Designing an antibody against a bacterial endonuclease domain-containing protein

Target, a bacterial endonuclease domain-containing protein: MTAAEKRLWYRLRAHRFLGLSIRRQAPIGPFIADFLIPAHRLIIEVDGGRHGGVPDMARDAWLAGCGYHTLRFWNDEVMCNLPGVLQRIAEEVAE

Starting antibody Fv, each chain numbered sequentially: VH: QVQLVESGGGVVKPGGSLRVSCVVSGFTASLYIIHWVRQAPGKGLEWVSSIYPLIGDTNYAESVKGRFTISRDNAKNSLYLQMNSLRAEDTAVYYCARDSTSDYSFNWLDPWGQGTLVTVSS VL: QAVVTQPPSVSGAPGQRVIISCTGSGSNLMAYMSVHWYQQLPGTAPKLLIYGNNNRPSGVPDRFSGSKSGTSASLAITGLQAEDEADYYCQSIGPGSTSVFGGGTKLTVL

Predicted starting complex, target first:
Amino acid sequence: MTAAEKRLWYRLRAHRFLGLSIRRQAPIGPFIADFLIPAHRLIIEVDGGRHGGVPDMARDAWLAGCGYHTLRFWNDEVMCNLPGVLQRIAEEVAE
Amino acid sequence: QVQLVESGGGVVKPGGSLRVSCVVSGFTASLYIIHWVRQAPGKGLEWVSSIYPLIGDTNYAESVKGRFTISRDNAKNSLYLQMNSLRAEDTAVYYCARDSTSDYSFNWLDPWGQGTLVTVSS
Amino acid sequence: QAVVTQPPSVSGAPGQRVIISCTGSGSNLMAYMSVHWYQQLPGTAPKLLIYGNNNRPSGVPDRFSGSKSGTSASLAITGLQAEDEADYYCQSIGPGSTSVFGGGTKLTVL
């Protein structure tokens, strides 16, 4: 795990986040999700590069066809604005 | 139809207290980050405070820390800024604004309320 | 201390292009995080103009554009019109979930 993934995991693990069960490095079909909230079919990805490339779009479409929704954050957003990342995840699971 | 409406502004003497309110509609205030931003007459925008309701954080500018308290009332879909030990330099229009966040973009303010004027004067 | 600096004023003639700069120094996070821009017409509340460095919300004309490189961001306005006369603010996140506005730039249309 990257430093950003470790920092986020520390806040998500052991039901620390809204009492939710959250998995890291979760296999979903041919893909590995950085984090998965199974109760909400919510995937969380922490990226070091630009989002929205053709491979990322195909992956997201495949996962959406399976009923998953993906939230994506840059490493810098996690490192510089962890409260904002946590709040955004909380907003998604609350709706 | 997302809307924020501030109220409770007025004239208060230095050292006094005042509470301004922000009533929101079109979204649930207890789910979203809301900010207070102020603008002294003829001056620029100054961020004052925010509340991150789902993680429980409140944040303040150094200029108001210890004097101002942001809070909310979920039953009224409202936020408050309690301002104590007021000073002449706190004279400003006070805006509330909703924090908007998307994937890869954070913390822009949209929409804004119309503002409420607080005047601290002898 | 997180500091974000804008020129106090810029001007241009109708139809021209102007650029408003926004420069971060001190403990600002502009190199790592998005910059947003607001327009404030006289006597009104600020209105979102650009978010996420370069995205236009619905209703903002494409003659407004934003860019960011490192600790420097720019708002460009092309085809300058009289109604563009306003104050313009950039904003970024600061340390500890604070927010930092630039000092504002008054645009005068000549």
């Amino acid at each position: 795990m990257t430093a950003a993934e470790k920092r986020l995991w520390y806040r998500l693990r052991a039901h620390r986040f809204l009492g939710l069960s959250i998995r890291r490095q979760a296999p979903i079909g041919p893909f590995i999700a950085d984090f998965l909230i199974p109760a909400h079919r919510l995937i969380i990805e922490v990226d070091g590069g630009r989002h929205g490339g053709v491979p990322d779009m195909a992956r997201d479409a495949w996962l959406a066809g399976c009923g998953y929704h993906t939230l994506r954050f840059w490493n810098d957003e996690v490192m510089c604005n962890l409260p904002g990342v946590l709040q955004r995840i909380a907003e998604e699971v609350a709706e | 139809q997302v809307q924020l409406v501030e109220s409770g502004g007025g004239v208060v003497k230095p050292g006094g207290s005042l509470r301004v309110s922000c009533v929101v509609s079109g979204f649930t205030a207890s789910l979203y980050i809301i900010h207070w931003v102020r603008q002294a007459p003829g001056k620029g925008l100054e961020w004052v405070s925010s509340i991150y309701p789902l993680i429980g954080d409140t944040n303040y500018a150094e200029s108001v820390k210890g004097r101002f308290t942001i809070s909310r009332d979920n039953a009224k879909n409202s936020l408050y800024l309690q301002m104590n030990s007021l000073r002449a330099e706190d004279t400003a229009v006070y805006y509330c604004a909703r924090d908007s966040t998307s994937d890869y973009s954070f913390n822009w303010l949209d929409p804004w309320g119309q503002g409420t004027l607080v005047t601290v004067s002898s | 201390q997180a500091v974000v600096t804008q020129p106090p004023s810029v001007s241009g003639a109708p139809g021209q292009r102007v650029i408003i700069s926004c420069t971060g120094s001190g403990s600002n996070l502009m190199a790592y995080m998005s910059v947003h821009w607001y327009q404030q017409l006289p006597g009104t509340a600020p209105k979102l103009l650009i978010y996420g460095n370069n995205n236009r919300p619905s209703g903002v004309p494409d003659r407004f554009s934003g860019s960011k490189s490192g600790t420097s961001a720019s708002l460009a306005i092309t085809g300058l019109q009289a109604e563009d006369e306003a104050d313009y603010y950039c904003q970024s996140i600061g340390p500890g979930s604070t927010s930092v506005f630039g000092g504002g730039t008054k645009l005068t249309v000549l």

All structures and binding outcomes here are computed predictions, not measurements.

Problem 1. The first change is L:S97→R (L: marks the light chain, H: the heavy, and target residues have no prefix). This CDR-L3 serine grazes N81 and P83. How does arginine fare?

Solution. The variant ranks far worse and has no reliable pose, so the start remains the working design. Arginine may be too bulky here.

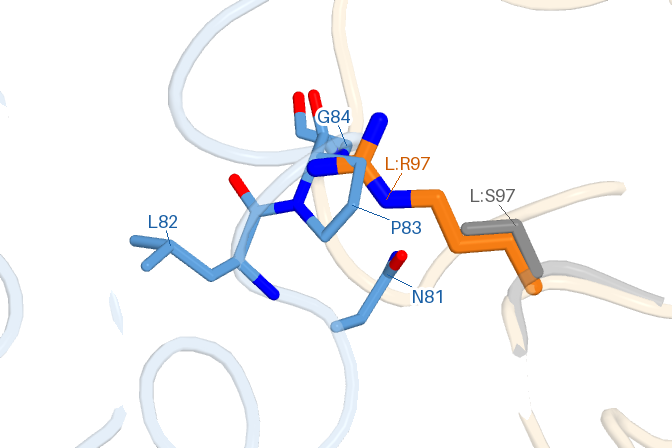
L:S97→R overlaid on the earlier pose near N81 and P83, with the old side chain gray, the new orange and target residues blue. These views use one predicted model apiece and draw its polar contacts as dashes; the description keeps to bonds found in a majority of the models.

Problem 2. In CDR-H3, H:Y104 hydrogen-bonds to D47 and lies against R72, F73 and W74, while H:F106 contacts F73, E77, G84 and V85. In CDR-L1, L:M33 meets E77, C80 and N81. What does H:Y104→D/H:F106→W/L:M33→A do?

Solution. Predicted affinity is much lower, and the variant is dropped. No dependable pose emerges, perhaps because three packing residues change at once.

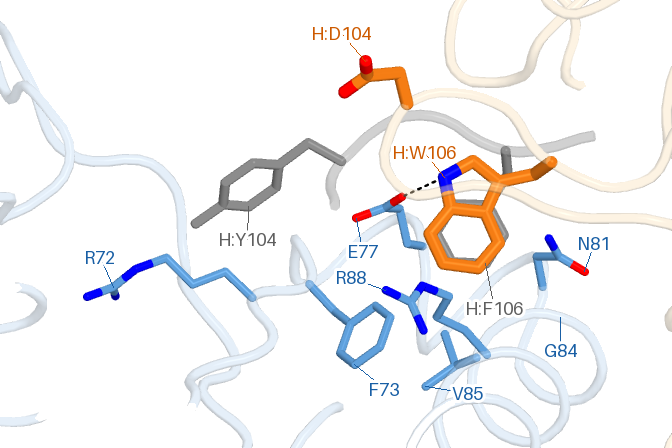
H:F106→W and H:Y104→D beside R72, F73 and E77.

Problem 3. Consider H:P53→Q/H:T101→Y/H:Y104→R. The CDR-H2 proline brushes Q87, the CDR-H3 threonine rests on R88, and the tyrosine reaches D47 and R72 through W74. Where does this variant rank?

Solution. It ranks far worse and is discarded. Without a trustworthy pose, contacts cannot explain why.

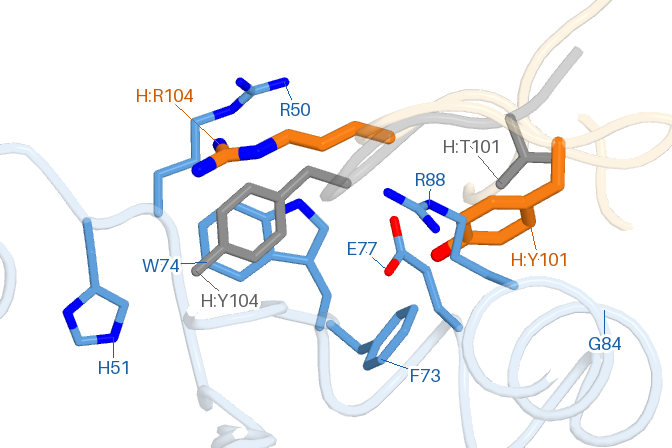
H:Y104→R and H:T101→Y near W74, E77 and R88.

Problem 4. H:Y104→I/L:L29→D/L:Y32→E replaces the same tyrosine and two CDR-L1 residues: L:L29 skims C80, and L:Y32 lies against D76 and C80. What follows?

Solution. The set is expected to hurt greatly and is not kept. The pose is uncertain, though the new carboxylates could be repelled by D76.

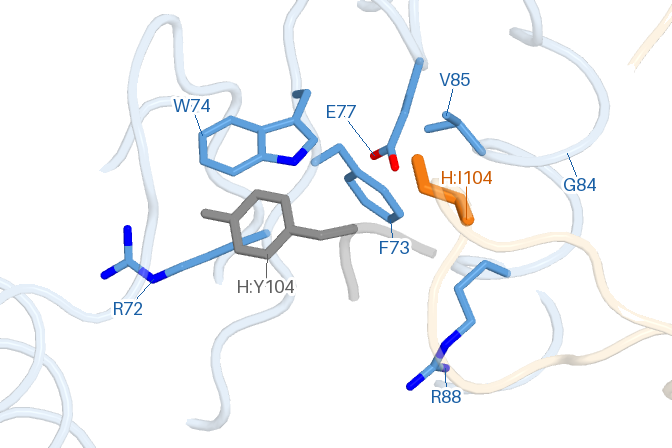
H:Y104→I overlaid on the earlier pose near R72, F73 and W74.

Problem 5. H:I33 in CDR-H1 contacts Q87. H:L54 in CDR-H2 has a backbone hydrogen bond to Q87 and covers Q87, A90 and E91, while H:T101 meets R88. How does H:I33→V/H:L54→I/H:T101→E compare?

Solution. It ranks worse, so the working design stands. Valine still touches Q87, and contacts appear from H:L31 to A94 and H:F106 to R88. However, isoleucine loses the hydrogen bond and E91, and glutamate, still against R88, puts negative charge near E91. Either could explain the decline.

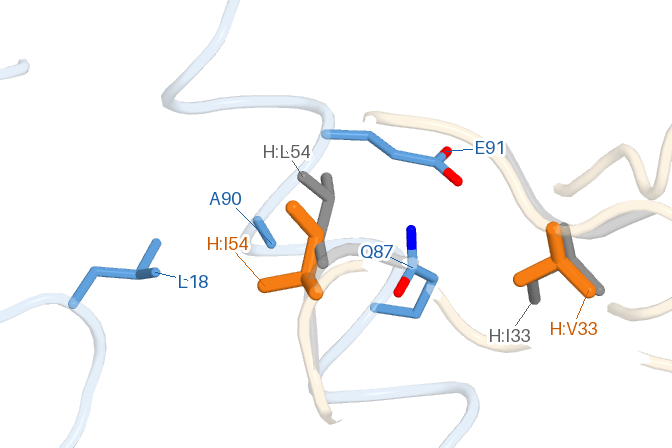
H:L54→I and H:I33→V beside Q87, A90 and E91.

Problem 6. H:Y32 in CDR-H1 leans on E91, H:F106 on F73, E77, G84 and V85, and L:Y32 on D76 and C80. What happens with H:Y32→H/H:F106→R/L:Y32→R?

Solution. Predicted affinity is much higher, and this becomes the working design. L:R32 keeps both neighbours and forms a salt bridge with D76. H:H32 only grazes Q87 and E91, as H:R106 does E77 and R88. Elsewhere, H:Y52 gains G84, L:M33 trades N81 for D76, and H:Y104 loses its bond to D47. Positive charge may suit the acidic D76 and E77, but no change is isolated.

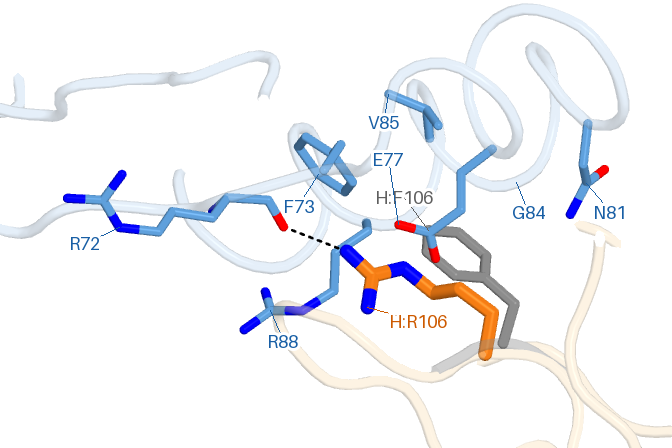
H:F106→R among F73, E77, V85 and R88.

Problem 7. H:I55 in CDR-H2 contacts P83, L86 and Q87, with a backbone hydrogen bond to Q87. H:S102 in CDR-H3 brushes R88, and H:Y104 now rests on R72 and W74. What does H:I55→V/H:S102→R/H:Y104→W do?

Solution. The variant ranks far worse and is dropped. Valine loses P83, arginine finds no stable partner, and tryptophan exchanges R72 for E77. H:D57 picks up P83, but L:M33 leaves C80. The larger CDR-H3 residues may shift the fit.

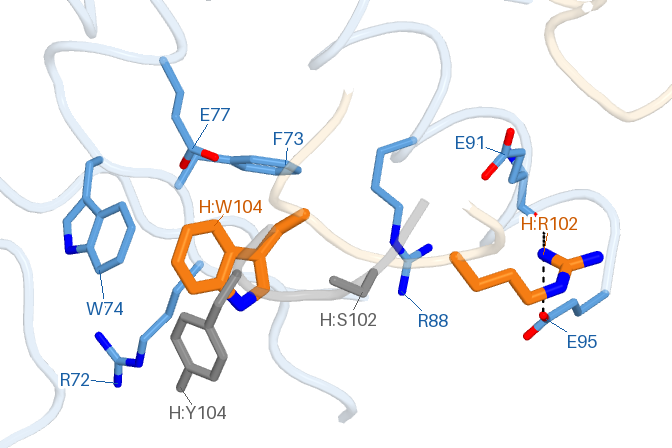
H:Y104→W and H:S102→R near W74, E77 and R88, with the old binder overlaid on the new pose.

Problem 8. H:S105 in CDR-H3 lightly touches E77. Does H:S105→A matter?

Solution. Predicted affinity is about the same, and serine stays. Alanine also just reaches E77, while L:M33 loses D76. The hydroxyl seems to contribute little.

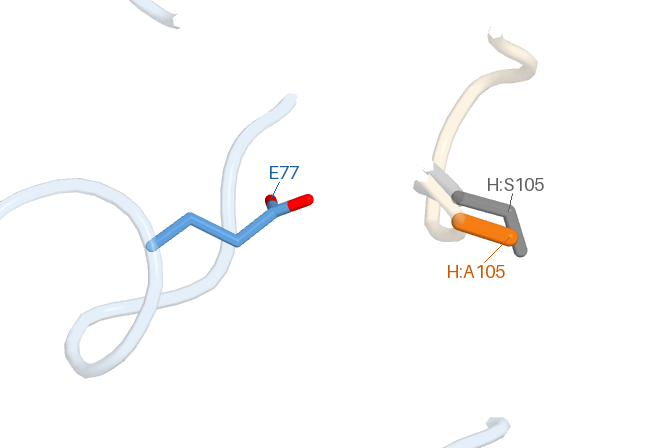
H:S105→A beside E77.

Problem 9. H:Y52 in CDR-H2 lies across P83, G84 and Q87. How does H:Y52→Q fare?

Solution. This change alone is expected to hurt greatly, leaves no credible pose, and is rejected. The aromatic ring probably covers the proline and glycine surface in a way that flexible, polar glutamine cannot.

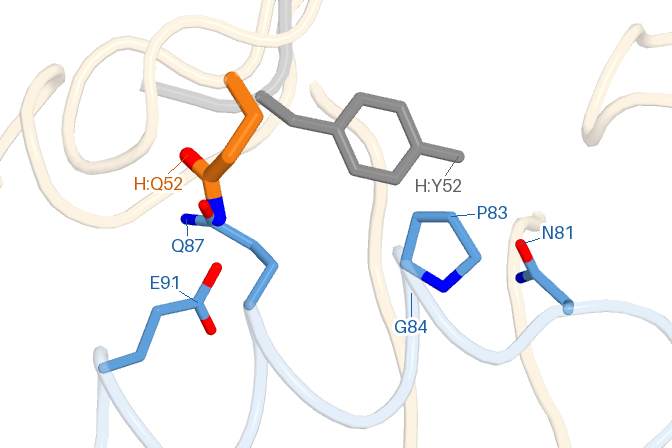
H:Y52→Q overlaid on the earlier pose near P83, G84 and Q87.

Problem 10. H:S102 skims R88, L:R32 contacts C80 and salt-bridges D76, and L:I93 in CDR-L3 sits against N81. What follows from H:S102→D/L:R32→N/L:I93→V?

Solution. The ranking hardly moves, so the working design stands. Aspartate has no lasting contact, asparagine still meets D76 and C80, valine keeps N81, and L:M33 loses D76. The salt bridge is gone, suggesting that it is dispensable unless the other changes compensate.

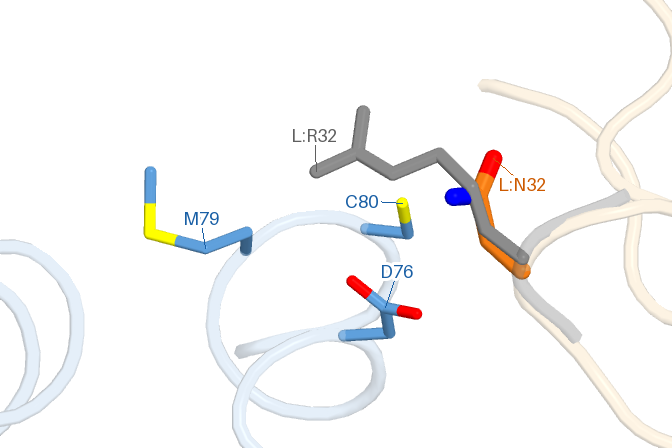
L:R32→N beside D76, M79 and C80.

Problem 11. H:D103 in CDR-H3 grazes R88, H:Y104 contacts R72 and W74, and L:I93 meets N81. Where does H:D103→L/H:Y104→I/L:I93→Y rank?

Solution. It ranks far worse and is set aside. Leucine only brushes R88, isoleucine moves to E77, and tyrosine scarcely reaches N81. H:D57 gains a salt bridge to R11 and, like L:S97, settles against P83, but H:I55 loses its packing with Q87, and L:M33 with D76 and E77. These losses apparently outweigh the gains.

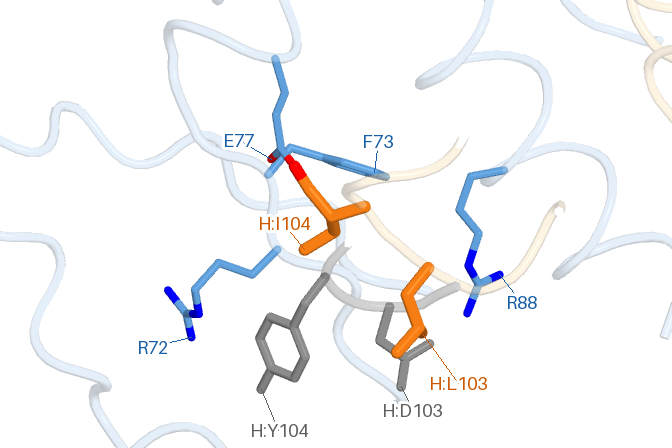
H:Y104→I and H:D103→L near R72, E77 and R88, with the old binder overlaid on the new pose.

Problem 12. H:Y52 covers P83, G84 and Q87, its loop neighbour H:D57 brushes P83, and H:T101 now skims R88 and E91. What does H:Y52→E/H:D57→N/H:T101→W do?

Solution. Predicted affinity is far lower, with no reliable pose, and nothing is kept. Losing the tyrosine may be enough, as it is with glutamine.

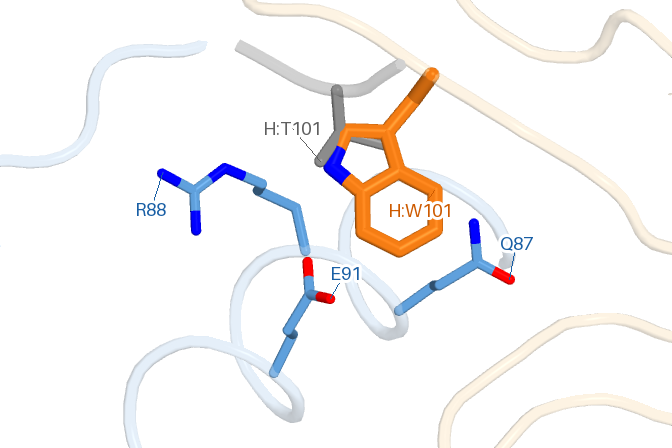
H:T101→W beside Q87, R88 and E91.

Problem 13. Take H:Y52→L/H:L54→I/L:S97→F. The tyrosine spans P83, G84 and Q87, the leucine contacts Q87, A90 and E91, and the serine now hydrogen-bonds to N81. How does the variant compare?

Solution. It ranks far worse and is discarded. Its placement is uncertain, but the missing ring at H:52 and hydroxyl at L:97 are plausible causes, as is altered branching at H:54.

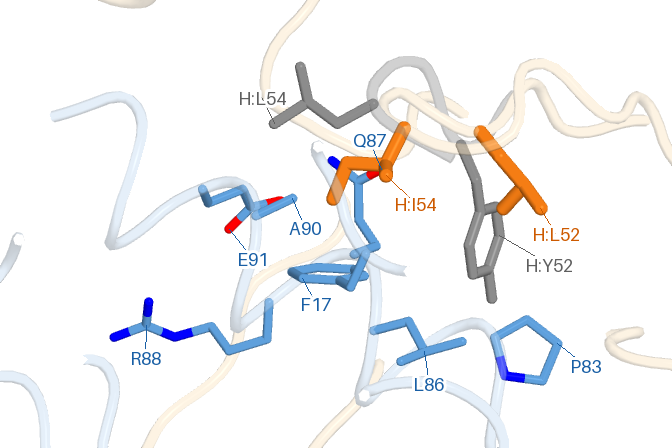
H:L54→I and H:Y52→L overlaid on the earlier pose near P83, Q87 and A90.

Problem 14. H:Y52 contacts P83, G84 and Q87, H:P53 grazes Q87, L:R32 engages D76 and C80, and L:I93 touches N81. What happens with H:Y52→E/H:P53→A/L:R32→T/L:I93→V?

Solution. Together they are expected to hurt greatly, and none is retained. No convincing pose forms, again consistent with a need for H:Y52.

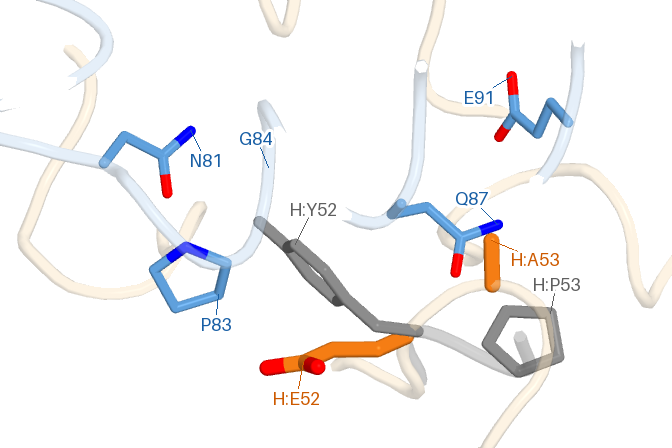
H:Y52→E and H:P53→A overlaid on the earlier pose near P83, G84 and Q87.

Problem 15. H:Y104 rests on R72 and W74. What does H:Y104→E do alone?

Solution. Predicted affinity is lower, so tyrosine stays. Glutamate makes only glancing contact with W74. It gives up packing with nothing in return, and its charge may be unwelcome near D47 and E77.

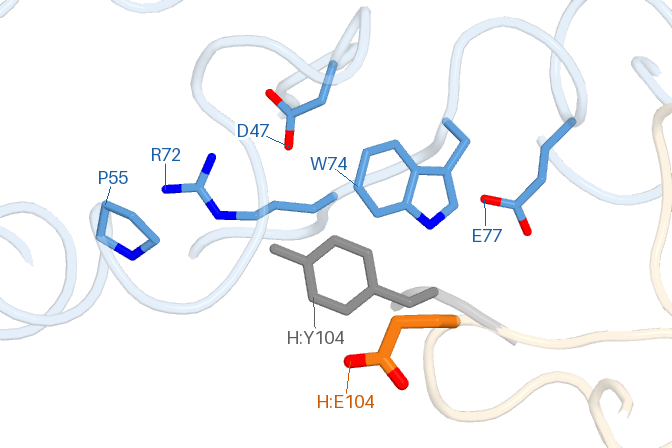
H:Y104→E near D47, R72, W74 and E77.

Problem 16. H:S100 in CDR-H3 has no consistent target contact, H:Y104 meets R72 and W74, H:S105 brushes E77, and L:I93 contacts N81. How does H:S100→G/H:Y104→G/H:S105→A/L:I93→L fare?

Solution. It ranks better and becomes the working design. H:G100 still has no partner, H:G104 skims R72, F73, E77 and R88, and L:L93 keeps N81. H:A105 now makes a backbone hydrogen bond to E77 and nestles against E77, G84 and V85. Since alanine alone is neutral, the glycines may let the loop settle closer, though their effect is not isolated.

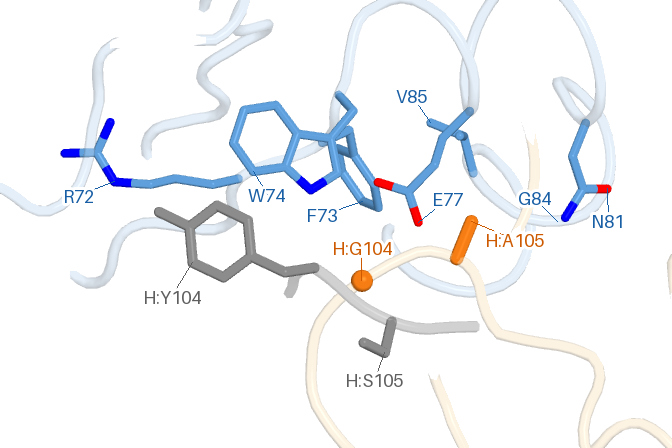
H:Y104→G and H:S105→A near E77, G84 and V85.

Problem 17. H:D57 lightly touches P83. What follows from H:D57→F?

Solution. The change is expected to help and is carried forward. Phenylalanine lies against P83, L:L93 gains C80, and L:S97 hydrogen-bonds to N81. A nonpolar ring probably suits proline better than a carboxylate does.

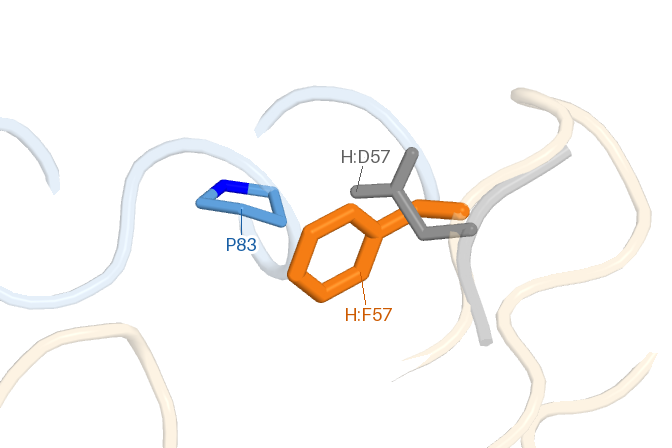
H:D57→F beside P83.

This variant is the best overall, with predicted affinity far higher than the start. It carries H:Y32→H/H:D57→F/H:S100→G/H:Y104→G/H:S105→A/H:F106→R/L:Y32→R/L:I93→L.

Final sequence: VH: QVQLVESGGGVVKPGGSLRVSCVVSGFTASLHIIHWVRQAPGKGLEWVSSIYPLIGFTNYAESVKGRFTISRDNAKNSLYLQMNSLRAEDTAVYYCARDGTSDGARNWLDPWGQGTLVTVSS VL: QAVVTQPPSVSGAPGQRVIISCTGSGSNLMARMSVHWYQQLPGTAPKLLIYGNNNRPSGVPDRFSGSKSGTSASLAITGLQAEDEADYYCQSLGPGSTSVFGGGTKLTVL

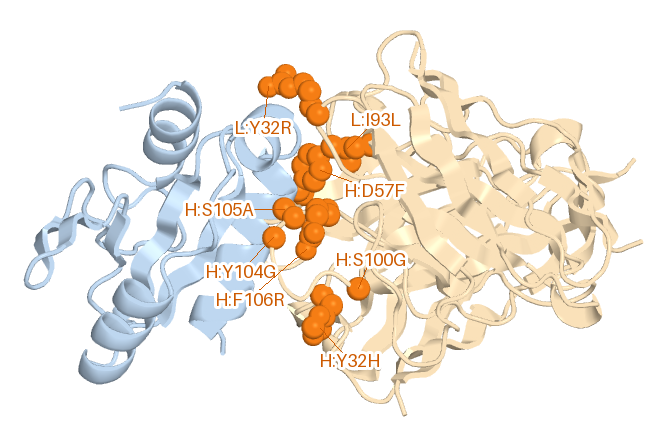
The final complex, with the target pale blue, the binder pale orange and side chains that differ from the start as orange spheres.

The predictions favor aromatic and aliphatic cover for the target helix from P83 to E91: rings at H:Y52 and H:F57 over P83, with H:L54 and H:I55 alongside. Q87 takes backbone hydrogen bonds from H:L31 and H:L54. In CDR-H3, they favor small residues in combination, with H:A105 against G84 and V85 and its backbone bonded to E77 and N81. Polar H:N107 and L:S97 also bond to N81, while L:R32, L:M33 and L:L93 gather around C80. Beside D76, either arginine or neutral asparagine appears acceptable at L:32.

The clearest things to avoid are losing the H:Y52 ring, placing arginine at L:97 and placing glutamate at H:104. Combined changes also argue, less firmly, against isoleucine at H:54 and new acidic residues facing D76 or E91.